User: What is the target, and where does the binder sit on it?

Expert: It is a GIY-YIG domain-containing protein from an unclassified Brussowvirus, possibly just one domain of it. The site takes in a loop and its adjoining strand, parts of the helices, and an acidic patch.

User: Here is the target sequence: MNLKIYSITNKINNKKYIGVTKDLDTRKRKHFWELKNNRHSNEKLQRDCNVFGASALEVEILEELKYATKKEGFKKEVFYIGKYNSCDDGYNMSY

And the starting binder, a nanobody: QVQLVESGGGLVQAGDSLTLSCAASGRISSSYNMGWFRQHPGKEREFVASIDLGTGKTYYADSVKGRFTISRDDVKNMVYLQMNSLKPEDTAVYYCAAVRRAGARRPPEPDDYWGQGTQVTVSS

Predicted complex (target, then binder):
Amino acid sequence: MNLKIYSITNKINNKKYIGVTKDLDTRKRKHFWELKNNRHSNEKLQRDCNVFGASALEVEILEELKYATKKEGFKKEVFYIGKYNSCDDGYNMSY
Amino acid sequence: QVQLVESGGGLVQAGDSLTLSCAASGRISSSYNMGWFRQHPGKEREFVASIDLGTGKTYYADSVKGRFTISRDDVKNMVYLQMNSLKPEDTAVYYCAAVRRAGARRPPEPDDYWGQGTQVTVSS
């Protein structure tokens, strides 16, 4: 499957959320609908969205994987979480 | 602790320019980014621009790119927003903010400081 590793970056504090999806457009719409309706399961990201507004958040593609397995996508997600320290200094909850 | 006070707002015509100023009552460490936010009548607060006080890197909302410029004066402890080619949709209360940067040391200081806001009104 074709996977995209992406970030949601807060443009004022530089915190990142790292994710992986096969359909970024759909995943992005779901993220922002949940954030704007105060229903996002990620407490850290929801709190900052409430403080700074959804307009402070920017989605970027970090890497595209062609013909990838779900395991390969997860491994890349973990790599970028480490690269950006997004658990300790960002929005990722664990890994 | 640190207080932020905005100034320079007012009533202008479409196409005019304005410069907003944000005065900080104390030194803002490089652990913080500075930014401008605005709130349109009846709407949620939205991001306008930010500047990293350590690196000088800037970010802008798409709606203001090419028209607005954020800058700083470290000697005067000021942050500015130069607003050019103003449009009626730029009408809002503008807020200055200081927000702790990811990866910065976490002292007992607050994560963010906000000013009281200054009104900008752009008539057609």

How should I read the results?

Expert: Every structure is computed, and each effect comes from comparing predicted interfaces, so nothing is measured. Each trial is judged against the parent, the best design so far. Numbering runs sequentially along each chain, without an antibody scheme, and residues are the binder's unless marked as the target's.

User: Gly35 in CDR1 grazes target Ile12. Ala102 in CDR3 makes a backbone hydrogen bond with target Asn13 and rests against target Asn14 and Lys15. Briefly: Gly35Ser+Ala102Leu and binding?

Expert: The pair is predicted to impair it severely. No reliable pose emerges, so the new contacts are unknown. Both swaps add bulk and may crowd the interface, but their effects cannot be separated.

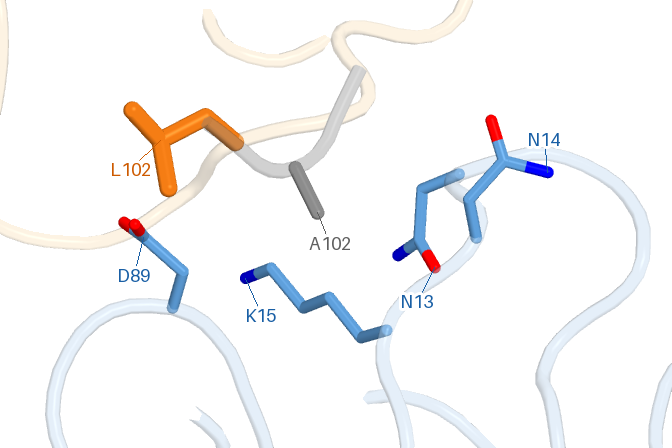
Ala102Leu near target Asn13, Asn14, Lys15 and Asp89, with the old side chain gray, the new one orange and target residues blue. Only one of the repeated predictions is pictured each time, with dashes for its possible hydrogen bonds; the text counts only contacts that most of the models share.

User: Ser50 in CDR2 hydrogen-bonds to the backbone of target Lys11 and touches target Ile12. If we swap in Ser50Tyr, does the binder hold on any differently?

Expert: Yes, its predicted hold is much weaker. Tyrosine keeps both contacts, but the binder shifts. Asn33 loses its packing on target Ile12 and its bond to target Asn14, and Arg45 loses its bond to target Val51. The ring probably needs more room than this pose allows.

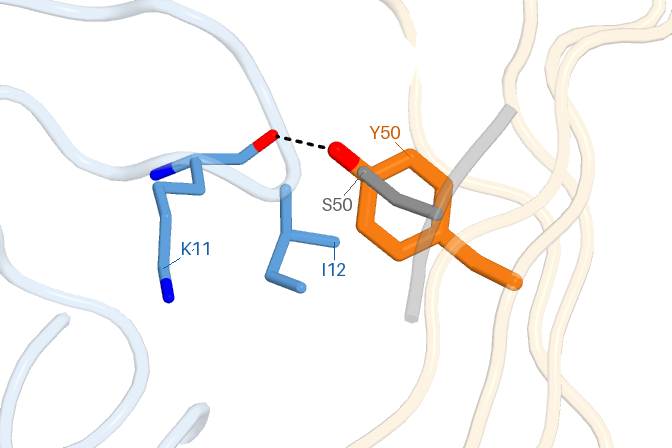
Ser50Tyr beside target Lys11 and Ile12.

User: Asp112 in CDR3 just brushes target Val51. Imagine a version differing from the parent only by Asp112Gln. How would its affinity compare?

Expert: Predicted affinity is higher, and this becomes the parent. Glutamine lightly touches target Val51 and Phe52. Tyr60 gains a backbone hydrogen bond to target Lys11, while Val99 leaves target Asn13. Removing a charge beside a hydrophobic patch plausibly helps.

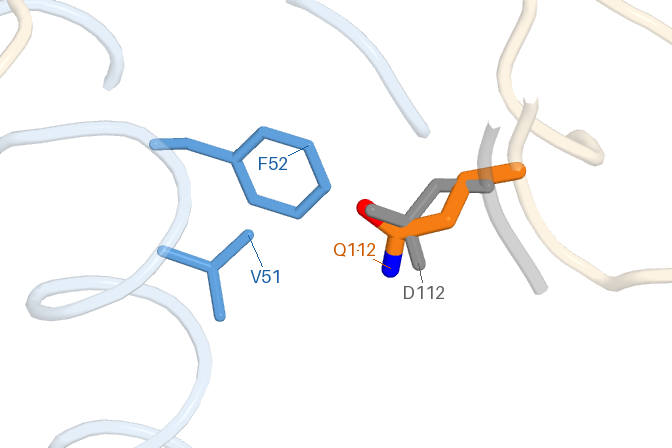
Asp112Gln beside target Val51 and Phe52.

User: Should I expect Gly35Asn, at that glycine skimming target Ile12, to leave binding intact or change it?

Expert: Expect a change for the worse, so the parent stays. Asparagine hardly touches target Ile12 either. Arg100 gains a salt bridge to target Asp89, but Asn33 loses its hold on target Ile12 and Asn14. A side chain here may disturb how CDR1 meets the target loop.

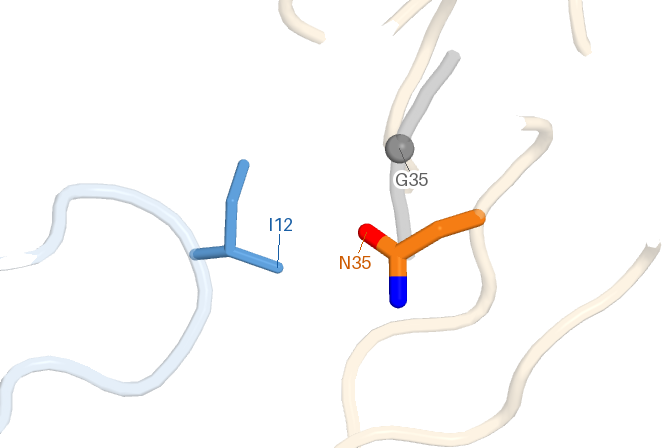
Gly35Asn beside target Ile12.

User: Arg101 in CDR3 lies against target Asn14. Briefly: Arg101Tyr and binding?

Expert: It impairs predicted binding. Tyrosine settles on target Asn13 instead, and Asn33 loses its hydrogen bond to target Asn14. The flexible arginine may fit this polar edge better than a rigid ring does.

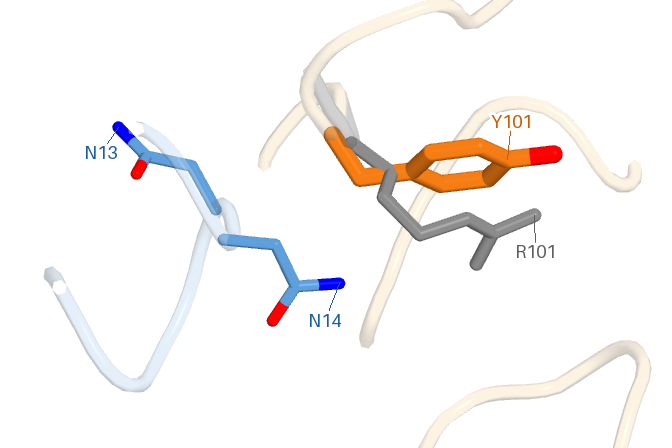
Arg101Tyr near target Asn13 and Asn14.

User: Val99 in CDR3 nestles against target Ile12 and Phe52. Does swapping in Val99Phe alter the binder's hold?

Expert: Yes, it is predicted to hold on better, and Phe99 is carried forward. The ring meets target Ile12 and Asn13, and the binder repositions. Framework Phe37 trades target Ile12 for target Val51, while framework Phe47 gains packing on target Ile12 and a backbone hydrogen bond with target Val51. Asn33 gives up some contact. The larger nonpolar group seems to seat the framework better on the hydrophobic patch.

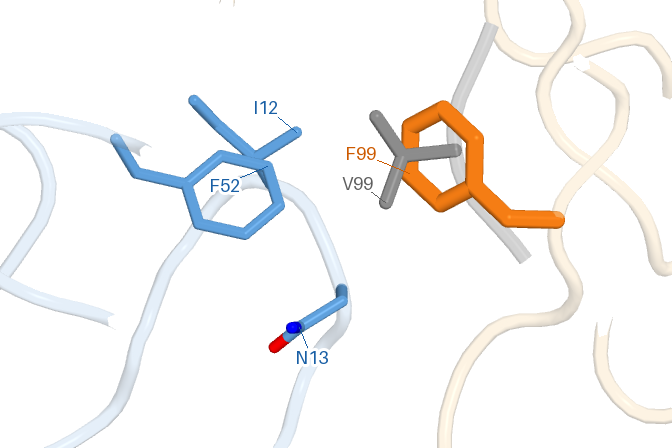
Val99Phe among target Ile12, Asn13 and Phe52.

User: Thr58 in CDR2 has no lasting contact with the target. Imagine the parent with only Thr58Lys. How would affinity compare?

Expert: Predicted affinity is roughly unchanged, and the swap is not kept. Lysine makes no lasting contact either, which may explain the indifference, although Arg101 slips off target Asn13.

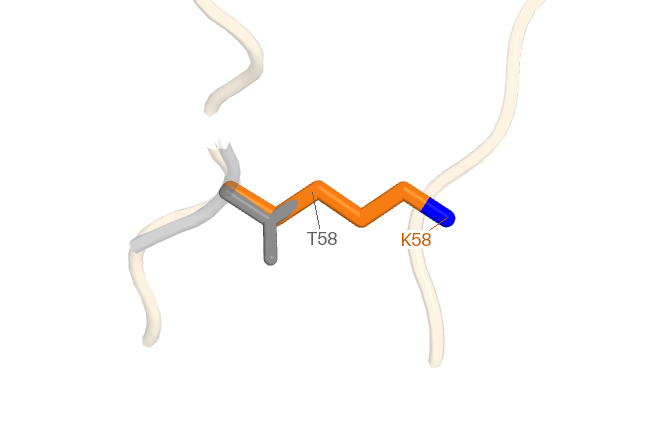
Thr58Lys, with no target residue close enough to draw.

User: Met34 in CDR1 stays clear of the target, while Arg100 in CDR3 now forms a salt bridge with target Asp89. Should I expect Met34Leu+Arg100Pro to leave binding intact?

Expert: No, expect it to be far worse, with no dependable pose. Proline cannot make the salt bridge and restricts the backbone. That makes it the likelier cause, though this trial does not isolate it.

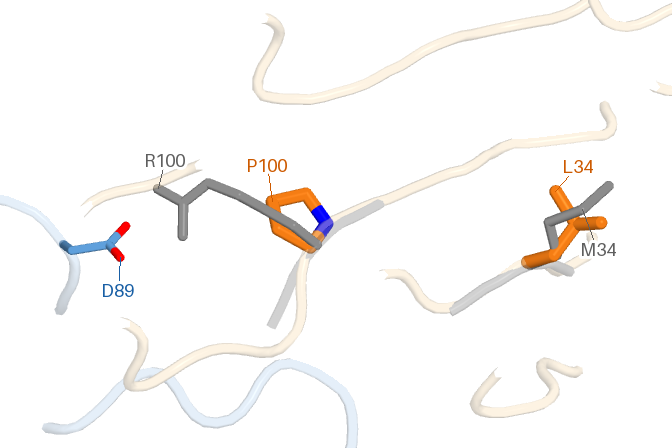
Met34Leu+Arg100Pro, with target Asp89 drawn.

User: Take that same arginine, paired with target Asp89. Briefly: Arg100Trp and binding?

Expert: Predicted binding suffers greatly, and no convincing pose is found. Tryptophan is large but uncharged, so the likely loss is the positive partner for the target's aspartate.

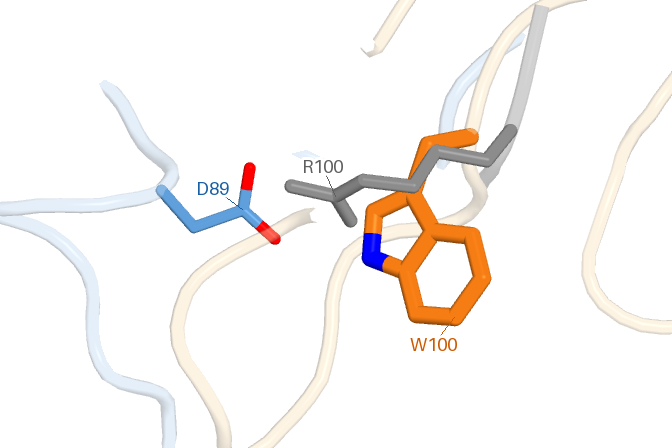
Arg100Trp near target Asp89.

User: Phe99 leans on target Ile12 and Asn13. Arg106 in CDR3 forms salt bridges with target Asp88 and Asp89 and bonds to the former's backbone. With Phe99His+Arg106Gly, does the binder hold on differently?

Expert: Yes, it loses much of its modelled hold. Neither new residue keeps in touch with the target, and Arg100 and Ala102 both let go of target Asp89. Nonpolar packing and charge pairing are removed together, so either swap could be responsible.

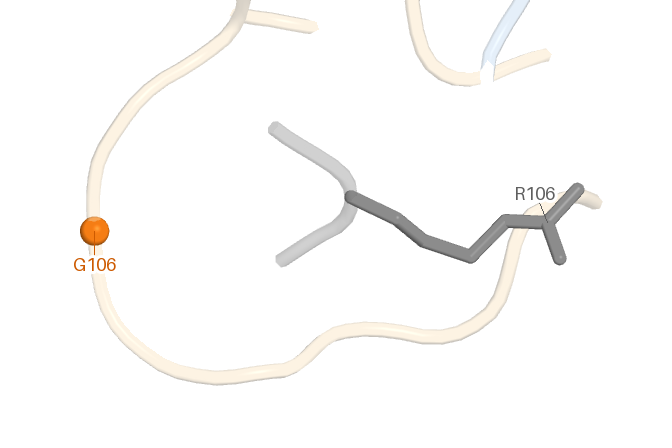
Arg106Gly, with no target residue close enough to draw.

User: Asn33 in CDR1 hydrogen-bonds to the backbone of target Ile12. How would a version differing only by Asn33Phe compare in affinity?

Expert: Its predicted affinity is far lower, and its placement is uncertain. Phenylalanine's side chain cannot make that hydrogen bond and may be too bulky beside the target loop.

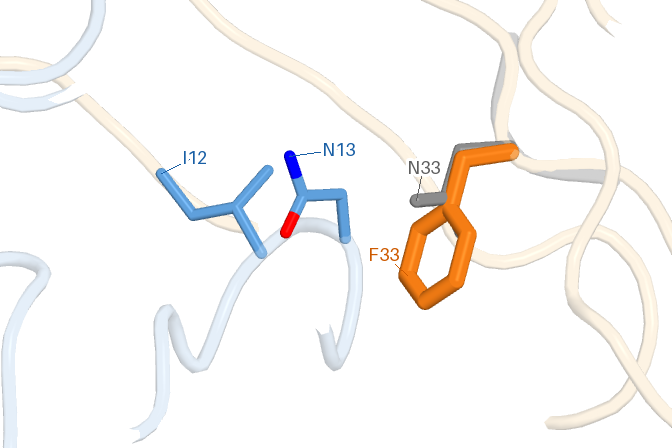
Asn33Phe near target Ile12 and Asn13.

User: Neither Met34 nor Thr58 makes regular contact with the target. Should I expect Met34Leu+Thr58Lys to leave binding intact or change it?

Expert: Expect a change for the better, and both swaps join the parent. Neither new residue engages the target. Elsewhere, Tyr59 gains a hydrogen bond to the backbone of target Lys11, Phe99 reaches target Phe52, and Arg101 moves from target Asn13 to Asn14. The effect is presumably indirect. Thr58Lys did little alone, but Met34Leu has no solo trial, so the gain may need both.

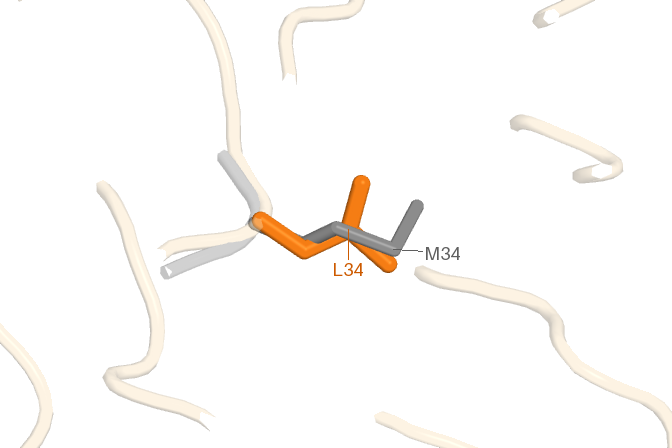
Met34Leu, with no target residue close enough to draw.

User: Phe99 now touches target Ile12, Asn13 and Phe52. Briefly: Phe99Val and binding?

Expert: The reversal sharply impairs predicted binding, so Phe99 stays. Valine still meets target Ile12 and Phe52, but the pose moves. Phe37 leaves target Val51, and Phe47 loses its packing on target Ile12 and its backbone bond with target Val51. This supports the idea that the ring sets the framework's position.

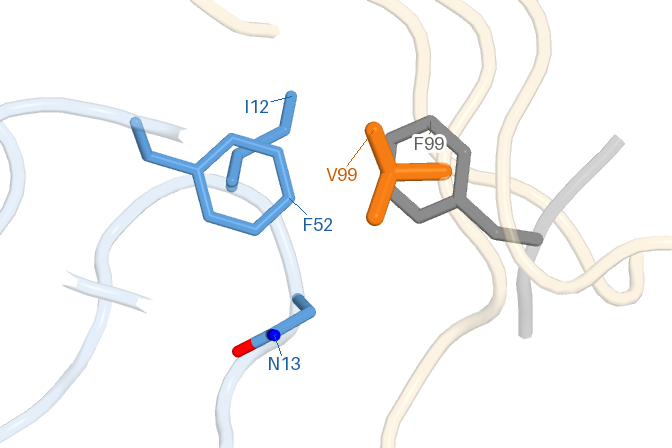
Phe99Val among target Ile12, Asn13 and Phe52.

User: If we swap in Phe99Tyr at that same spot, between target Ile12, Asn13 and Phe52, is the hold any different?

Expert: Yes, the predicted hold is far poorer. The binder shifts, leaving tyrosine against target Val51 and Phe52. Tyr59 comes away from target Lys11, and Arg101 from target Asn14. The added hydroxyl probably cannot be accommodated where phenylalanine sits, so being aromatic is not enough.

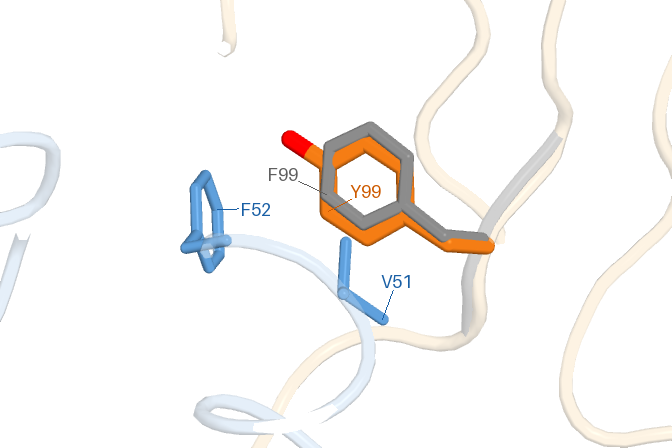
Phe99Tyr beside target Val51 and Phe52.

User: Arg101 rests on target Asn14, and Ala104, also in CDR3, only grazes target Lys83 and Asn85. Imagine the parent with Arg101Pro+Ala104Ser. How would affinity compare?

Expert: It is predicted to be much lower, with no trustworthy pose to inspect. Proline may distort the stretch of CDR3 that runs along the target, but serine's share is unknown.

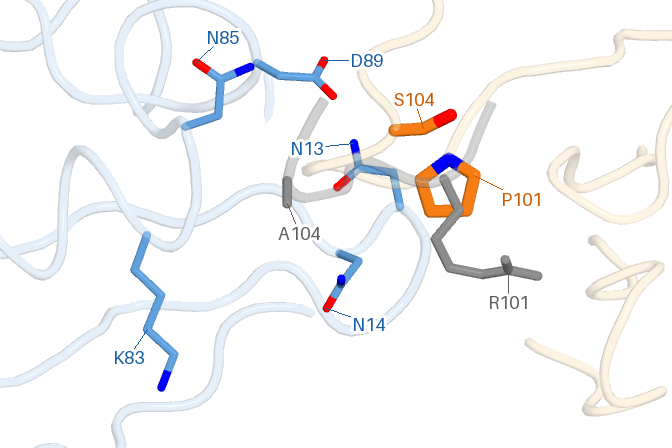
Arg101Pro+Ala104Ser near target Asn13, Asn14, Lys83, Asn85 and Asp89.

User: Arg100 still pairs with target Asp89. Should I expect Arg100Asn to leave binding intact?

Expert: No, expect a large change for the worse, again without a reliable pose. Asparagine is polar but short and neutral. Together with the tryptophan result, this suggests the position needs arginine's charge, perhaps along with its reach.

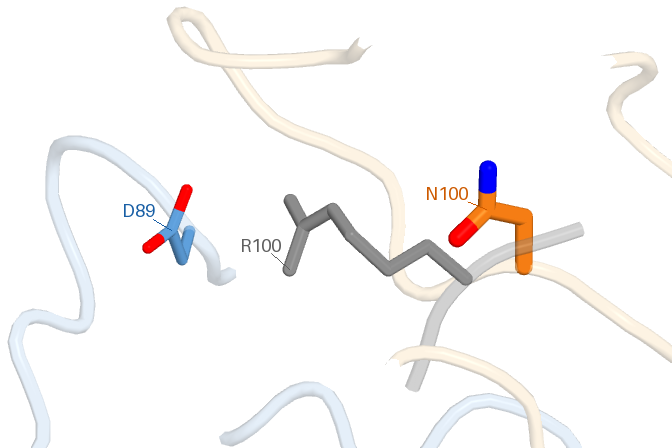
Arg100Asn near target Asp89.

User: Which design comes out best overall?

Expert: The one carrying Met34Leu+Thr58Lys+Val99Phe+Asp112Gln. It is predicted to bind far better than the start, and its interface is modelled with confidence.

Its sequence is: QVQLVESGGGLVQAGDSLTLSCAASGRISSSYNLGWFRQHPGKEREFVASIDLGTGKKYYADSVKGRFTISRDDVKNMVYLQMNSLKPEDTAVYYCAAFRRAGARRPPEPDQYWGQGTQVTVSS

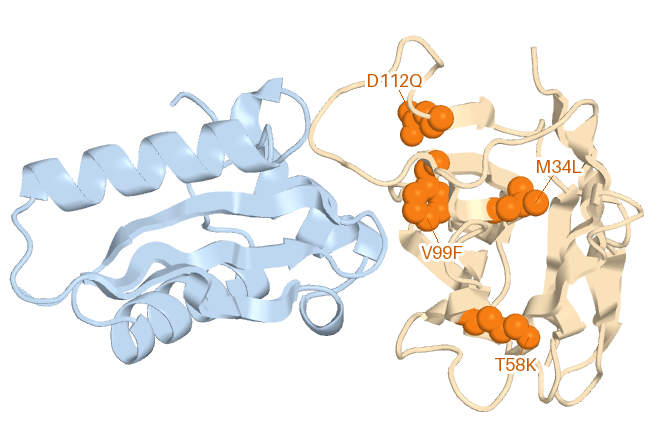
The whole final complex, with the target pale blue, the binder pale orange and the side chains that differ from the start as orange spheres.

User: So what does this target want from a binder?

Expert: The predictions favor nonpolar rings over target Ile12, Val51 and Phe52, supplied by Phe37, Phe47 and Phe99. At position 99, phenylalanine does better than both the smaller valine and the more polar tyrosine. At the edge of this patch, neutral Gln112 is preferred to aspartate.

They also favor positive charge facing target Asp88 and Asp89. Arg100 has the clearest support, while Arg106 forms a salt bridge but was never changed alone.

Along the target's stretch from Lys11 to Asn14, they favor hydrogen bonds to the backbone, made by Asn33, Tyr59 and the backbone of Ala102, with Arg101 lying alongside. Leu34 and Lys58 help as a pair, apparently from outside the interface.

The changes to avoid are large rings at positions 33, 50 and 101, added bulk at Gly35, and loss of charge at 100. Proline at 100 or 101 also looks risky, though it was only tried alongside other swaps.